How does a 73-residue minibinder hold a surface that is greasy in one stretch and strongly charged in the next? That was the problem posed by our target, the IS1 transposase from *Deinococcus*, an enzyme of the family that moves DNA segments around genomes. Everything I report about structure or binding was computed, and none of it was measured.

The target sequence, possibly one domain of the protein: MQTGTVCMTPPEEVVIELDEMWTFVAKKKQTRWIWIALERSTRRVLAWVLGDRSEQTAFKLWERLPLSLEQRLKGTFCTDLWRAYDEPLLGVKRLTRKGETNHVERLNCTLRQRLGRLVRKSLSFSKTDEMLEASLTLAFHRYNLSR

On the target, one helix offered Arg114, Arg117 and Leu118. Another ran from Glu130 and Met131 through Ala134, Thr137 and Leu138 to His141, Arg142 and Leu145. Lys121 and Lys127 sat in loops.

The starting binder: PPFKNDDDFLEFLRELQEAFRRAEEGRKPPNAPPIDWDAFANRDFRDIDFDALSEDQLWELLERGEDLYIDSQ

In silico complex, binder last:
């Protein structure tokens, strides 16, 4: 499990908020996106992915969720209308109403504040996925400990 | 300085990740002594016994390490 977090929520009560946030990348060859899956009841991050803004990255996020098959089939998955979620969430209960992703959006704001200093002030910080992933791993760990 | 290059900082972050993982498996140490920040700023981070630090101290170490890394850029 990527975050070390086990989801013990009864399958029919599982509600997952999904969102993606661009990270600042100097005018280099690619934009990086941080994808987050947050469990509403515990406010914990269950999975995250650093990647592009594609369907392939959305599949990676889905695959990383520490959920049983029953939790996936009976749970509710809240996203915006981004098309990358269409195939990964096909056949599950998906909600796209305004307000259904408020908690993960608030986390995105917090994460942007914490990482912004490193991204803006280090010439080399955002040049490799390894450095950004190491920093994100610690940031998500800190967040989950406070939940 | 604790980091000669980016690989040192990356290793530092990974050592912190492992220290947090080990702390989740056990109790945090009682009343750990304060961190000697002058020593940290002037010596190799590999001299640090991460397991002797409380979880709060590991977070302080991360924040100070980030500051030193940024200042070296």
């Amino acid at each position: 499990m990527q975050t070390g977090t086990v989801c013990m929520t009864p399958p029919e009560e599982v509600v997952i908020e999904l969102d993606e946030m661009w990270t600042f990348v100097a005018k280099k060859k690619q934009t990086r996106w941080i994808w987050i899956a947050l469990e509403r009841s515990t406010r914990r991050v269950l999975a995250w992915v650093l990647g592009d803004r594609s369907e392939q990255t959305a599949f990676k996020l889905w695959e990383r969720l520490p959920l049983s098959l029953e939790q996936r089939l009976k749970g509710t998955f809240c996203t915006d209308l981004w098309r990358a979620y269409d195939e990964p969430l096909l056949g599950v209960k998906r909600l796209t109403r305004k307000g259904e992703t408020n908690h993960v959006e608030r986390l995105n704001c917090t994460l942007r504040q914490r990482l912004g200093r490193l991204v803006r002030k280090s010439l080399s910080f955002s040049k490799t996925d390894e450095m950004l992933e190491a920093s994100l791993t610690l940031a998500f760990h800190r967040y989950n400990l406070s939940r | 300085p604790p980091f000669k290059n980016d690989d040192d900082f990356l290793e530092f972050l990974r050592e912190l990740q492992e220290a947090f993982r080990r702390a989740e498996e056990g109790r945090k140490p009682p009343n750990a002594p304060p961190i000697d920040w002058d020593a940290f700023a002037n010596r190799d981070f590999r001299d640090i016994d991460f397991d002797a630090l409380s979880e709060d101290q590991l977070w302080e170490l991360l924040e100070r390490g980030e500051d030193l890394y940024i200042d070296s850029q």

Two binder helices did most of the work. In helix 1, Phe9, Leu10, Leu13, Leu16 and Phe20 lay along the greasy stretch, with Asp6 near one end. In helix 3, Glu63, Glu66 and Asp67 faced the arginines, and Trp59 and Leu62 added packing. This was our first baseline, and each variant was compared with the best design so far.

## Variant 1: Leu16Trp/Gln17Phe

Both mutations fell in the middle of helix 1. Together they were predicted to be severely harmful, and the baseline stayed. Leu16 had packed on the target's Leu138; Gln17 had hydrogen-bonded to the backbone of Ala134 and touched Thr137 and Leu138. The variant gave no placement reliable enough to read new contacts from. Two bulky rings side by side may have been too large for the space, though the pair can't be separated.

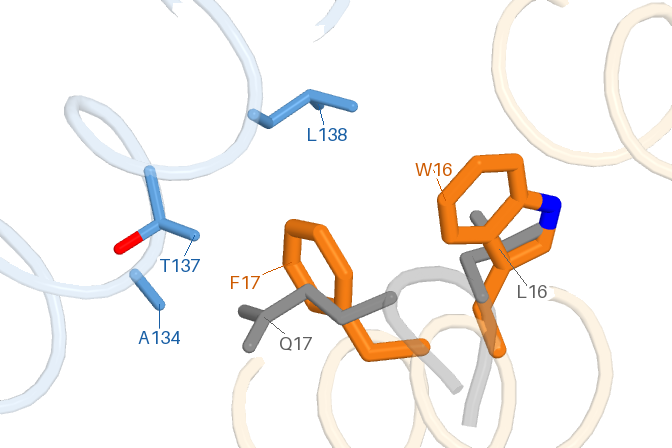
Leu16Trp and Gln17Phe near target residues Ala134, Thr137 and Leu138, with old side chains gray, new ones orange and the target's blue. Here and below, any dashes link polar atoms that lie close in one sampled model; the discussion ignores those that don't recur across predictions.

## Variant 2: Asp6Leu/Glu63Tyr

Here one mutation sat in each of the two contacting helices. The modelled interface deteriorated badly, so neither was kept. Asp6 had hydrogen-bonded to the target's Ser124 and packed on Met131, while Glu63 had formed a salt bridge with Arg142. No dependable pose came back. The variant gave up two negative charges, one of them paired with an arginine, which probably contributed.

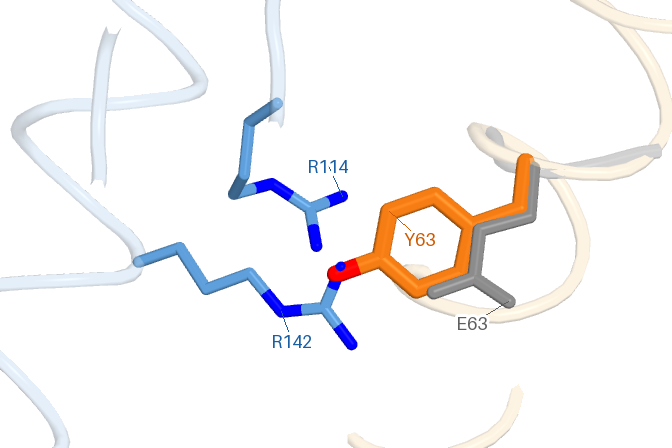
Glu63Tyr laid onto the earlier design's pose, beside target residues Arg114 and Arg142.

## Variant 3: Leu16Asp

This single mutation returned to the middle of helix 1. It was predicted to weaken binding greatly, and the baseline held. Leu16 had packed on Leu138, and the aspartate variant had no trustworthy pose. The likely reason is simple: a charged side chain is a poor partner for a leucine.

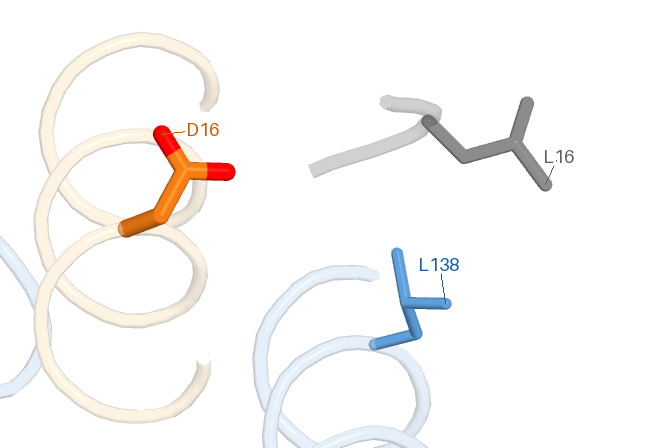
Leu16Asp laid onto the earlier design's pose, facing the target's Leu138.

## Variant 4: Asp67Ile

Next came a lone mutation in helix 3, and its predicted effect was strongly negative. We kept Asp67. That residue had made a salt bridge with the target's Arg117; with isoleucine, the model settled on no clear placement. Isoleucine carries no charge to answer an arginine, and that loss probably mattered.

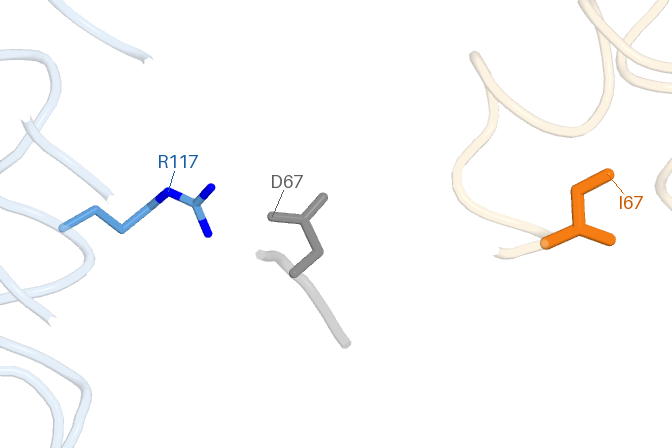
Asp67Ile laid onto the earlier design's pose, next to the target's Arg117.

## Variant 5: Leu16Tyr

Position 16 again, now with an aromatic ring bearing a hydroxyl. The mutation was expected to hurt, and by a large margin, so it was dropped. Tyr16 did find a partner, hydrogen-bonding to and packing on the target's His141, but it left Leu138 and the whole pose shifted. Phe9 moved from Met131 to Phe125, and Gln17 lost its hydrogen bond to the Ala134 backbone. The larger, more polar side chain seems to have suited this spot less well than leucine.

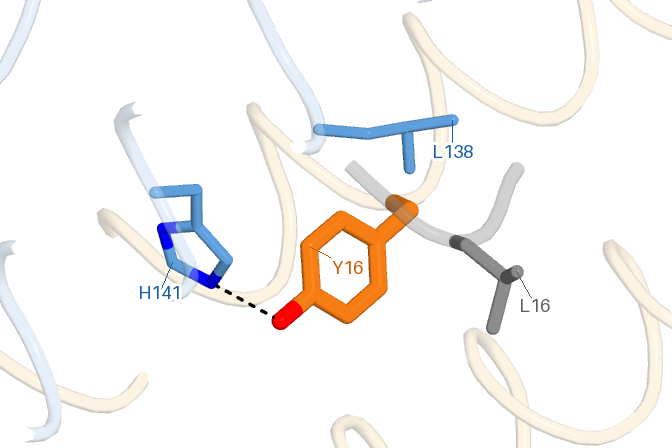
Leu16Tyr with target residues Leu138 and His141.

## Variant 6: Arg14Val/Leu16Ser

Both of these mutations were in helix 1. The pair was predicted to be harmful, though less drastically than the variants before it, and the baseline was unchanged. Arg14 had made only slight contact with the target's Glu130, and Val14 made none that lasted. Ser16 still touched Leu138, and Asp6 gained packing on Lys127. Serine is smaller and more polar than leucine, so it probably gave Leu138 a weaker greasy partner, but Arg14Val may have played a part.

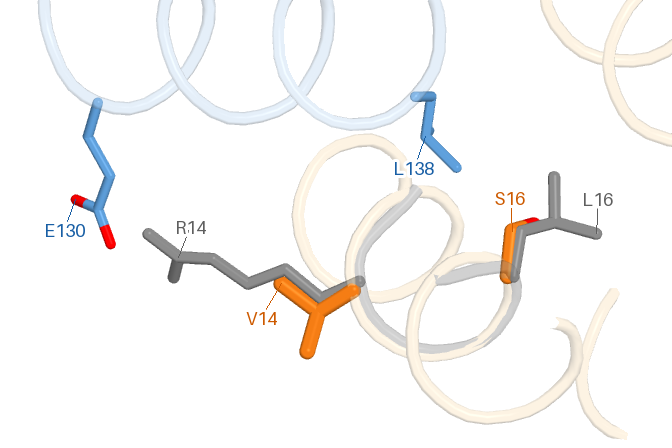
Arg14Val and Leu16Ser near target residues Glu130 and Leu138.

## Variant 7: Glu63Asp

This mutation in helix 3 kept the negative charge and shortened the side chain by one carbon. The modelled interface improved, and Glu63Asp was carried forward as the new baseline. Glu63 had paired with the target's Arg142 alone; Asp63 formed salt bridges with both Arg114 and Arg142. One acid serving two arginines is a plausible source of the gain.

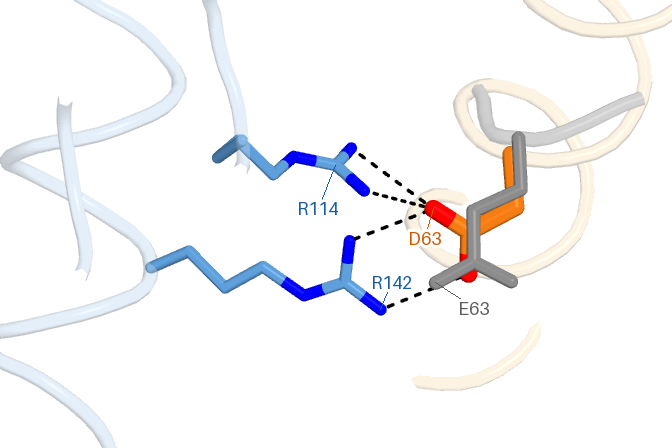
Glu63Asp with target residues Arg114 and Arg142.

## Variant 8: Asp6Leu/Leu62Met

Asp6Leu came back, this time with a mutation in helix 3. The combination was predicted to weaken binding, and we left the baseline alone. Leu6 packed on the target's Lys127 and Met131 but lost the hydrogen bond to Ser124. Met62 stayed on Leu138, as Leu62 had. Elsewhere, Asp7 gained a salt bridge with Lys127, while Gln17 lost its bond to the Ala134 backbone. Losing a polar, charged group at position 6 may explain the drop, but Leu62Met can't be cleared.

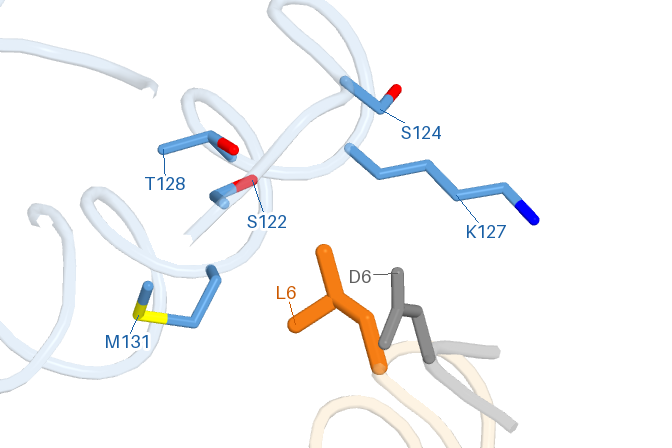
Asp6Leu around target residues Ser122, Ser124, Lys127, Thr128 and Met131.

## Variant 9: Glu66Tyr

One mutation, in the acidic part of helix 3, and the predicted effect was heavily negative. Glu66 stayed. In the baseline it had formed salt bridges with the target's Arg114 and Arg117 and packed on Leu118. Tyr66 kept Leu118, added Lys121, and hydrogen-bonded to Ser122 and Ser135. Those new contacts apparently didn't make up for the missing charge opposite two arginines.

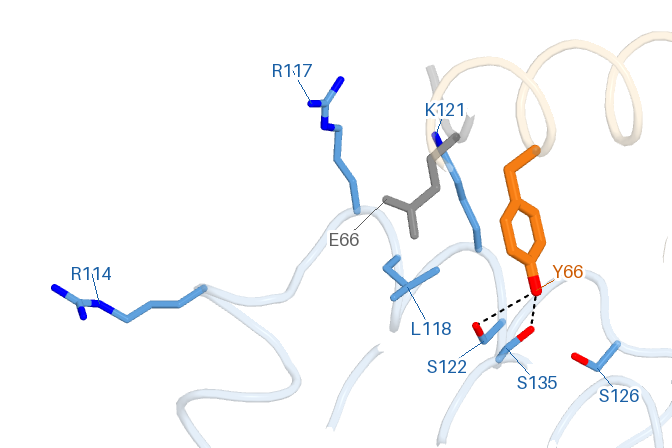
Glu66Tyr among target residues Arg114, Arg117, Leu118, Lys121, Ser122, Ser126 and Ser135.

## Variant 10: Arg27Asn

Now a loop position. The mutation was predicted to be harmless, with next to no change, and it wasn't adopted. Neither Arg27 nor Asn27 held any steady contact with the target, which fits the flat result.

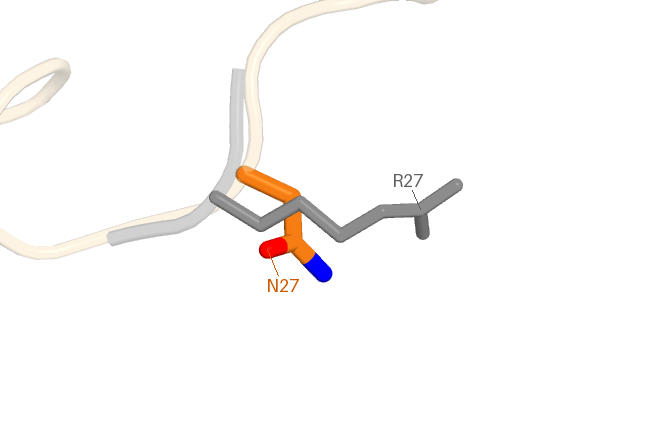
Arg27Asn, with no target residue close enough to be drawn.

## Variant 11: Asp6Thr/Trp59Asn

This pair touched both contacting helices. It was expected to hurt a great deal, and the baseline remained. Thr6 kept packing on the target's Ser124 but lost the hydrogen bond there and the contact with Met131. Trp59 had packed on His141, Arg142 and Leu145; Asn59 only grazed the last two. Replacing a broad aromatic ring with a small polar group probably cost packing, though the threonine's share is unknown.

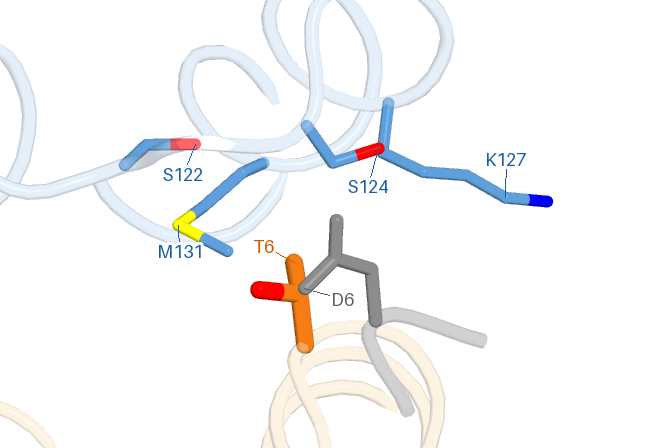
Asp6Thr near target residues Ser122, Ser124, Lys127 and Met131.

## Variant 12: Asp6Trp/Leu16Met

Two helix 1 mutations, and the modelled interface deteriorated sharply. Neither went forward. Asp6 had bonded to the target's Ser124, and Leu16 had packed on Leu138. The variant's pose was too uncertain to interpret. Tryptophan is far larger than aspartate and uncharged, a plausible problem, but Leu16Met was never tested alone.

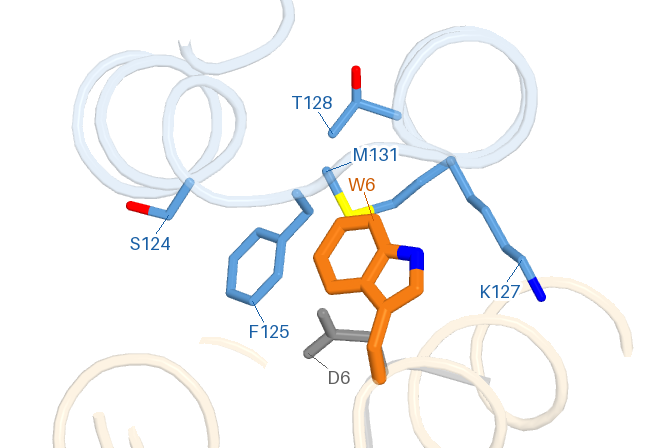
Asp6Trp around target residues Ser124, Phe125, Lys127, Thr128 and Met131.

## Variant 13: Leu13Phe/Glu66His

One mutation lay on the greasy face of helix 1, the other among the acids of helix 3. Their joint effect was predicted to be very harmful, and the baseline stood. Phe13 kept the target's Ala134 but lost Leu138. His66 swapped its arginine salt bridges for a hydrogen bond to Ser135 and packing on Ser135 and Leu138. The pose shifted, and Leu16 came off Leu138 too. Losing the acid at 66 was a likely contributor; the phenylalanine's part can't be isolated.

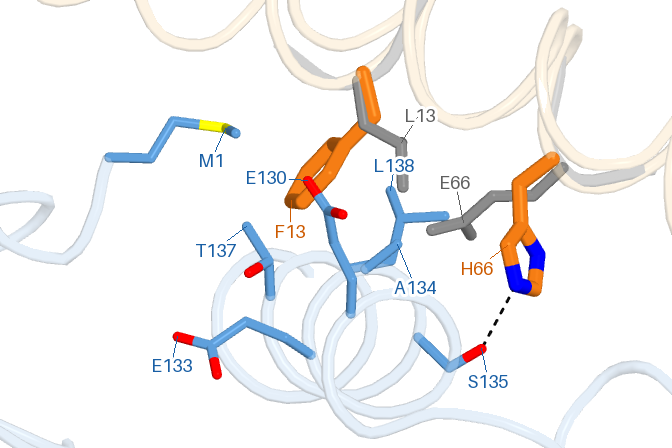
Leu13Phe and Glu66His, the old binder laid onto the new pose, with target residues including Met1, Ala134, Ser135 and Leu138.

## Variant 14: Glu15Ala/Trp59Phe

Here a helix 1 position was paired with an aromatic one in helix 3. The variant was predicted to strengthen binding, and both mutations joined the baseline. Residue 15 made no steady contact before or after. Phe59 kept all three of Trp59's partners, His141, Arg142 and Leu145, and its backbone gained a hydrogen bond to Arg142. Gln73 also picked up a bond to Lys127. A smaller ring may have fitted as well or better, but the gain belongs to the pair.

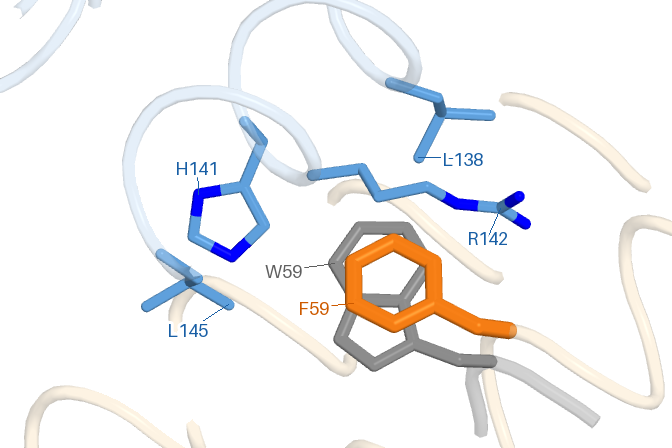
Trp59Phe with target residues Leu138, His141, Arg142 and Leu145.

## Variant 15: Leu10Met/Glu66Gly

Both contacting helices changed again. Binding was predicted to weaken greatly, so the baseline was kept. Met10 still packed on the target's Glu130 and also reached Met131. Gly66, however, lost both arginine salt bridges and the packing on Leu118, and Asp63 lost its link to Arg114. Glycine has no side chain to replace those contacts, which probably weighed heavily, although the effect of Leu10Met wasn't separated out.

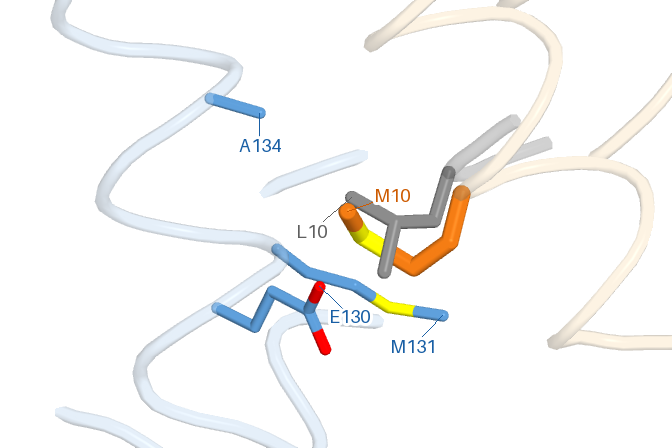
Leu10Met near target residues Glu130, Met131 and Ala134.

## Variant 16: Leu16Tyr/Asp71Glu

Leu16Tyr was tried on the newer baseline, alongside a mutation in helix 3. The predicted effect was again strongly negative, and neither was retained. Tyr16 again bonded to and packed on His141 instead of Leu138, and the pose shifted. Asp6 lost a salt bridge with Lys127, and Asp7 drew near the like-charged Glu130. Residue 71 touched nothing in either version. As before, tyrosine seems a poorer match than leucine here.

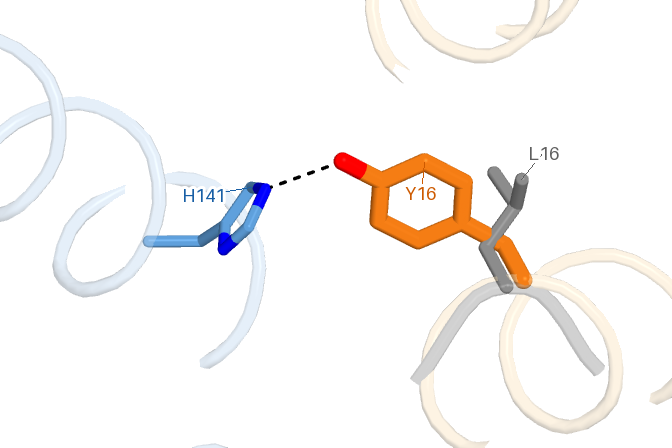
Leu16Tyr beside the target's His141, the old binder laid onto the new pose.

## Variant 17: Phe20Leu

A single mutation in helix 1, aromatic to aliphatic. It was predicted to make essentially no difference, so Phe20 stayed. Leu20 kept its packing on the target's His141 but lost Leu138, and the hydrogen bond from Phe59's backbone to Arg142 disappeared. Leucine is still greasy, which may be why the change was tolerated.

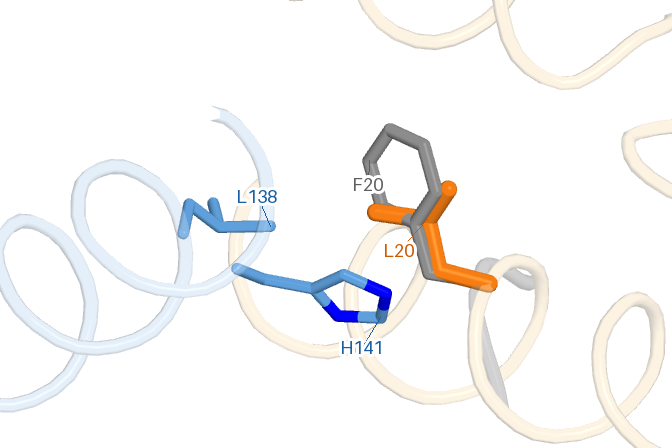
Phe20Leu with target residues Leu138 and His141.

## Variant 18: Gln17Ile/Glu24Gln

Both mutations were in helix 1, and each removed a polar or charged group. The pair was expected to help, and it became the new baseline. Gln17 had hydrogen-bonded to Thr137 and to the backbone of Ala134. Ile17 gave up those bonds, kept packing on Ala134, Thr137 and Leu138, and added Met1. Gln24 made less contact with His141 than Glu24 had. A greasy side chain plausibly suited these neighbors, but the two mutations weren't tested apart.

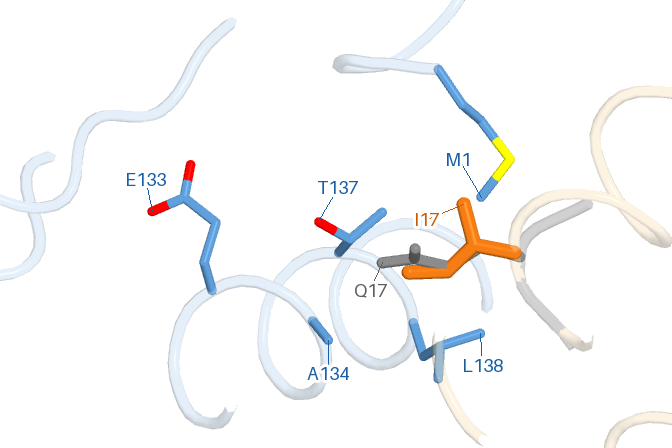
Gln17Ile among target residues Met1, Glu133, Ala134, Thr137 and Leu138.

## Variant 19: Leu10Glu/Gln73Trp

The last variant changed helix 1 and the tail of the chain. It was predicted to be extremely harmful, and the baseline survived. Glu10 still packed on the target's Glu130 but lost Met131. Trp73 packed on Lys127 where Gln73 had hydrogen-bonded to it, and Asp6 lost its salt bridge with that lysine. Placing a negative charge beside Glu130 was probably unfavorable, though Gln73Trp may have added to the damage.

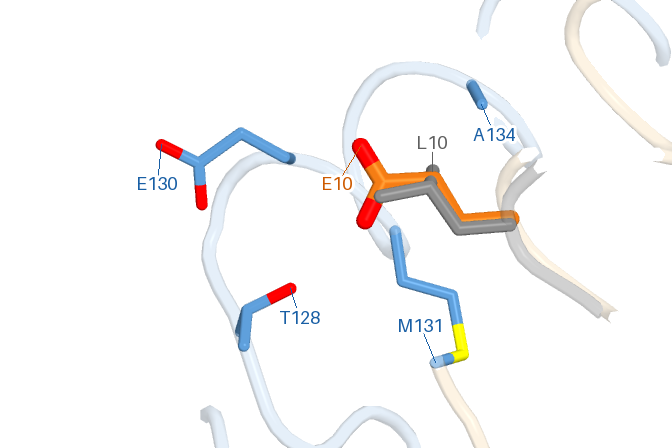
Leu10Glu near target residues Thr128, Glu130, Met131 and Ala134.

## The design we ended with

The best design carried Glu63Asp, Glu15Ala, Trp59Phe, Gln17Ile and Glu24Gln. Against the starting binder, its modelled interface improved by a large margin.

The final sequence: PPFKNDDDFLEFLRALIEAFRRAQEGRKPPNAPPIDWDAFANRDFRDIDFDALSEDQLFELLDRGEDLYIDSQ

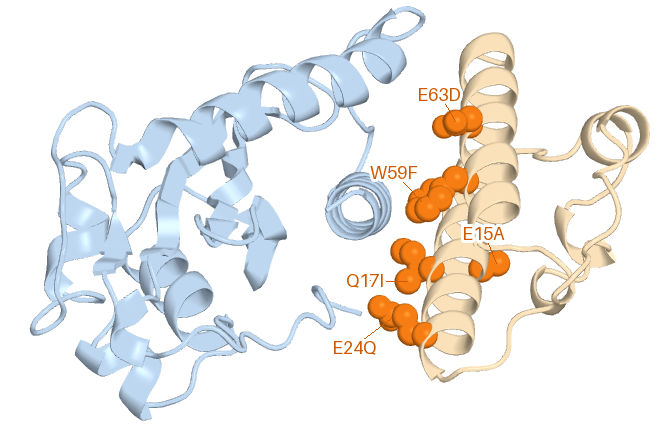
The whole final complex, with the target pale blue, the binder pale orange and the side chains that differ from the start shown as orange spheres.

## What this target wants from a binder

The predictions favored a greasy helix 1 set against an acidic helix 3. Leucine at 16, facing Leu138, was the most heavily tested choice: aspartate and tyrosine each failed alone, and every other replacement failed in company. Leucines at 10 and 13 also looked worth keeping, on the weaker evidence of paired mutations. Position 17 appeared to accept isoleucine, while phenylalanine there came only with a poor pairing. Position 20 tolerated either phenylalanine or leucine.

Across from Arg114, Arg117 and Arg142, the predictions favored acids: aspartate at 63, glutamate at 66 and aspartate at 67. Tyrosine at 66 and isoleucine at 67 were each costly alone. Aspartate at 6, near Ser124 and Lys127, also seemed worth keeping, though all its replacements were tested in pairs. At 59, the results leaned toward an aromatic ring, with phenylalanine in the better pair and asparagine in a poor one.

What the predictions warned against was charge facing Leu138, loss of the acids opposite the arginines, and, more tentatively, a new negative charge beside Glu130. New contacts alone were no guarantee: Tyr16 and Tyr66 both gained hydrogen bonds, and both were still predicted to bind much less well.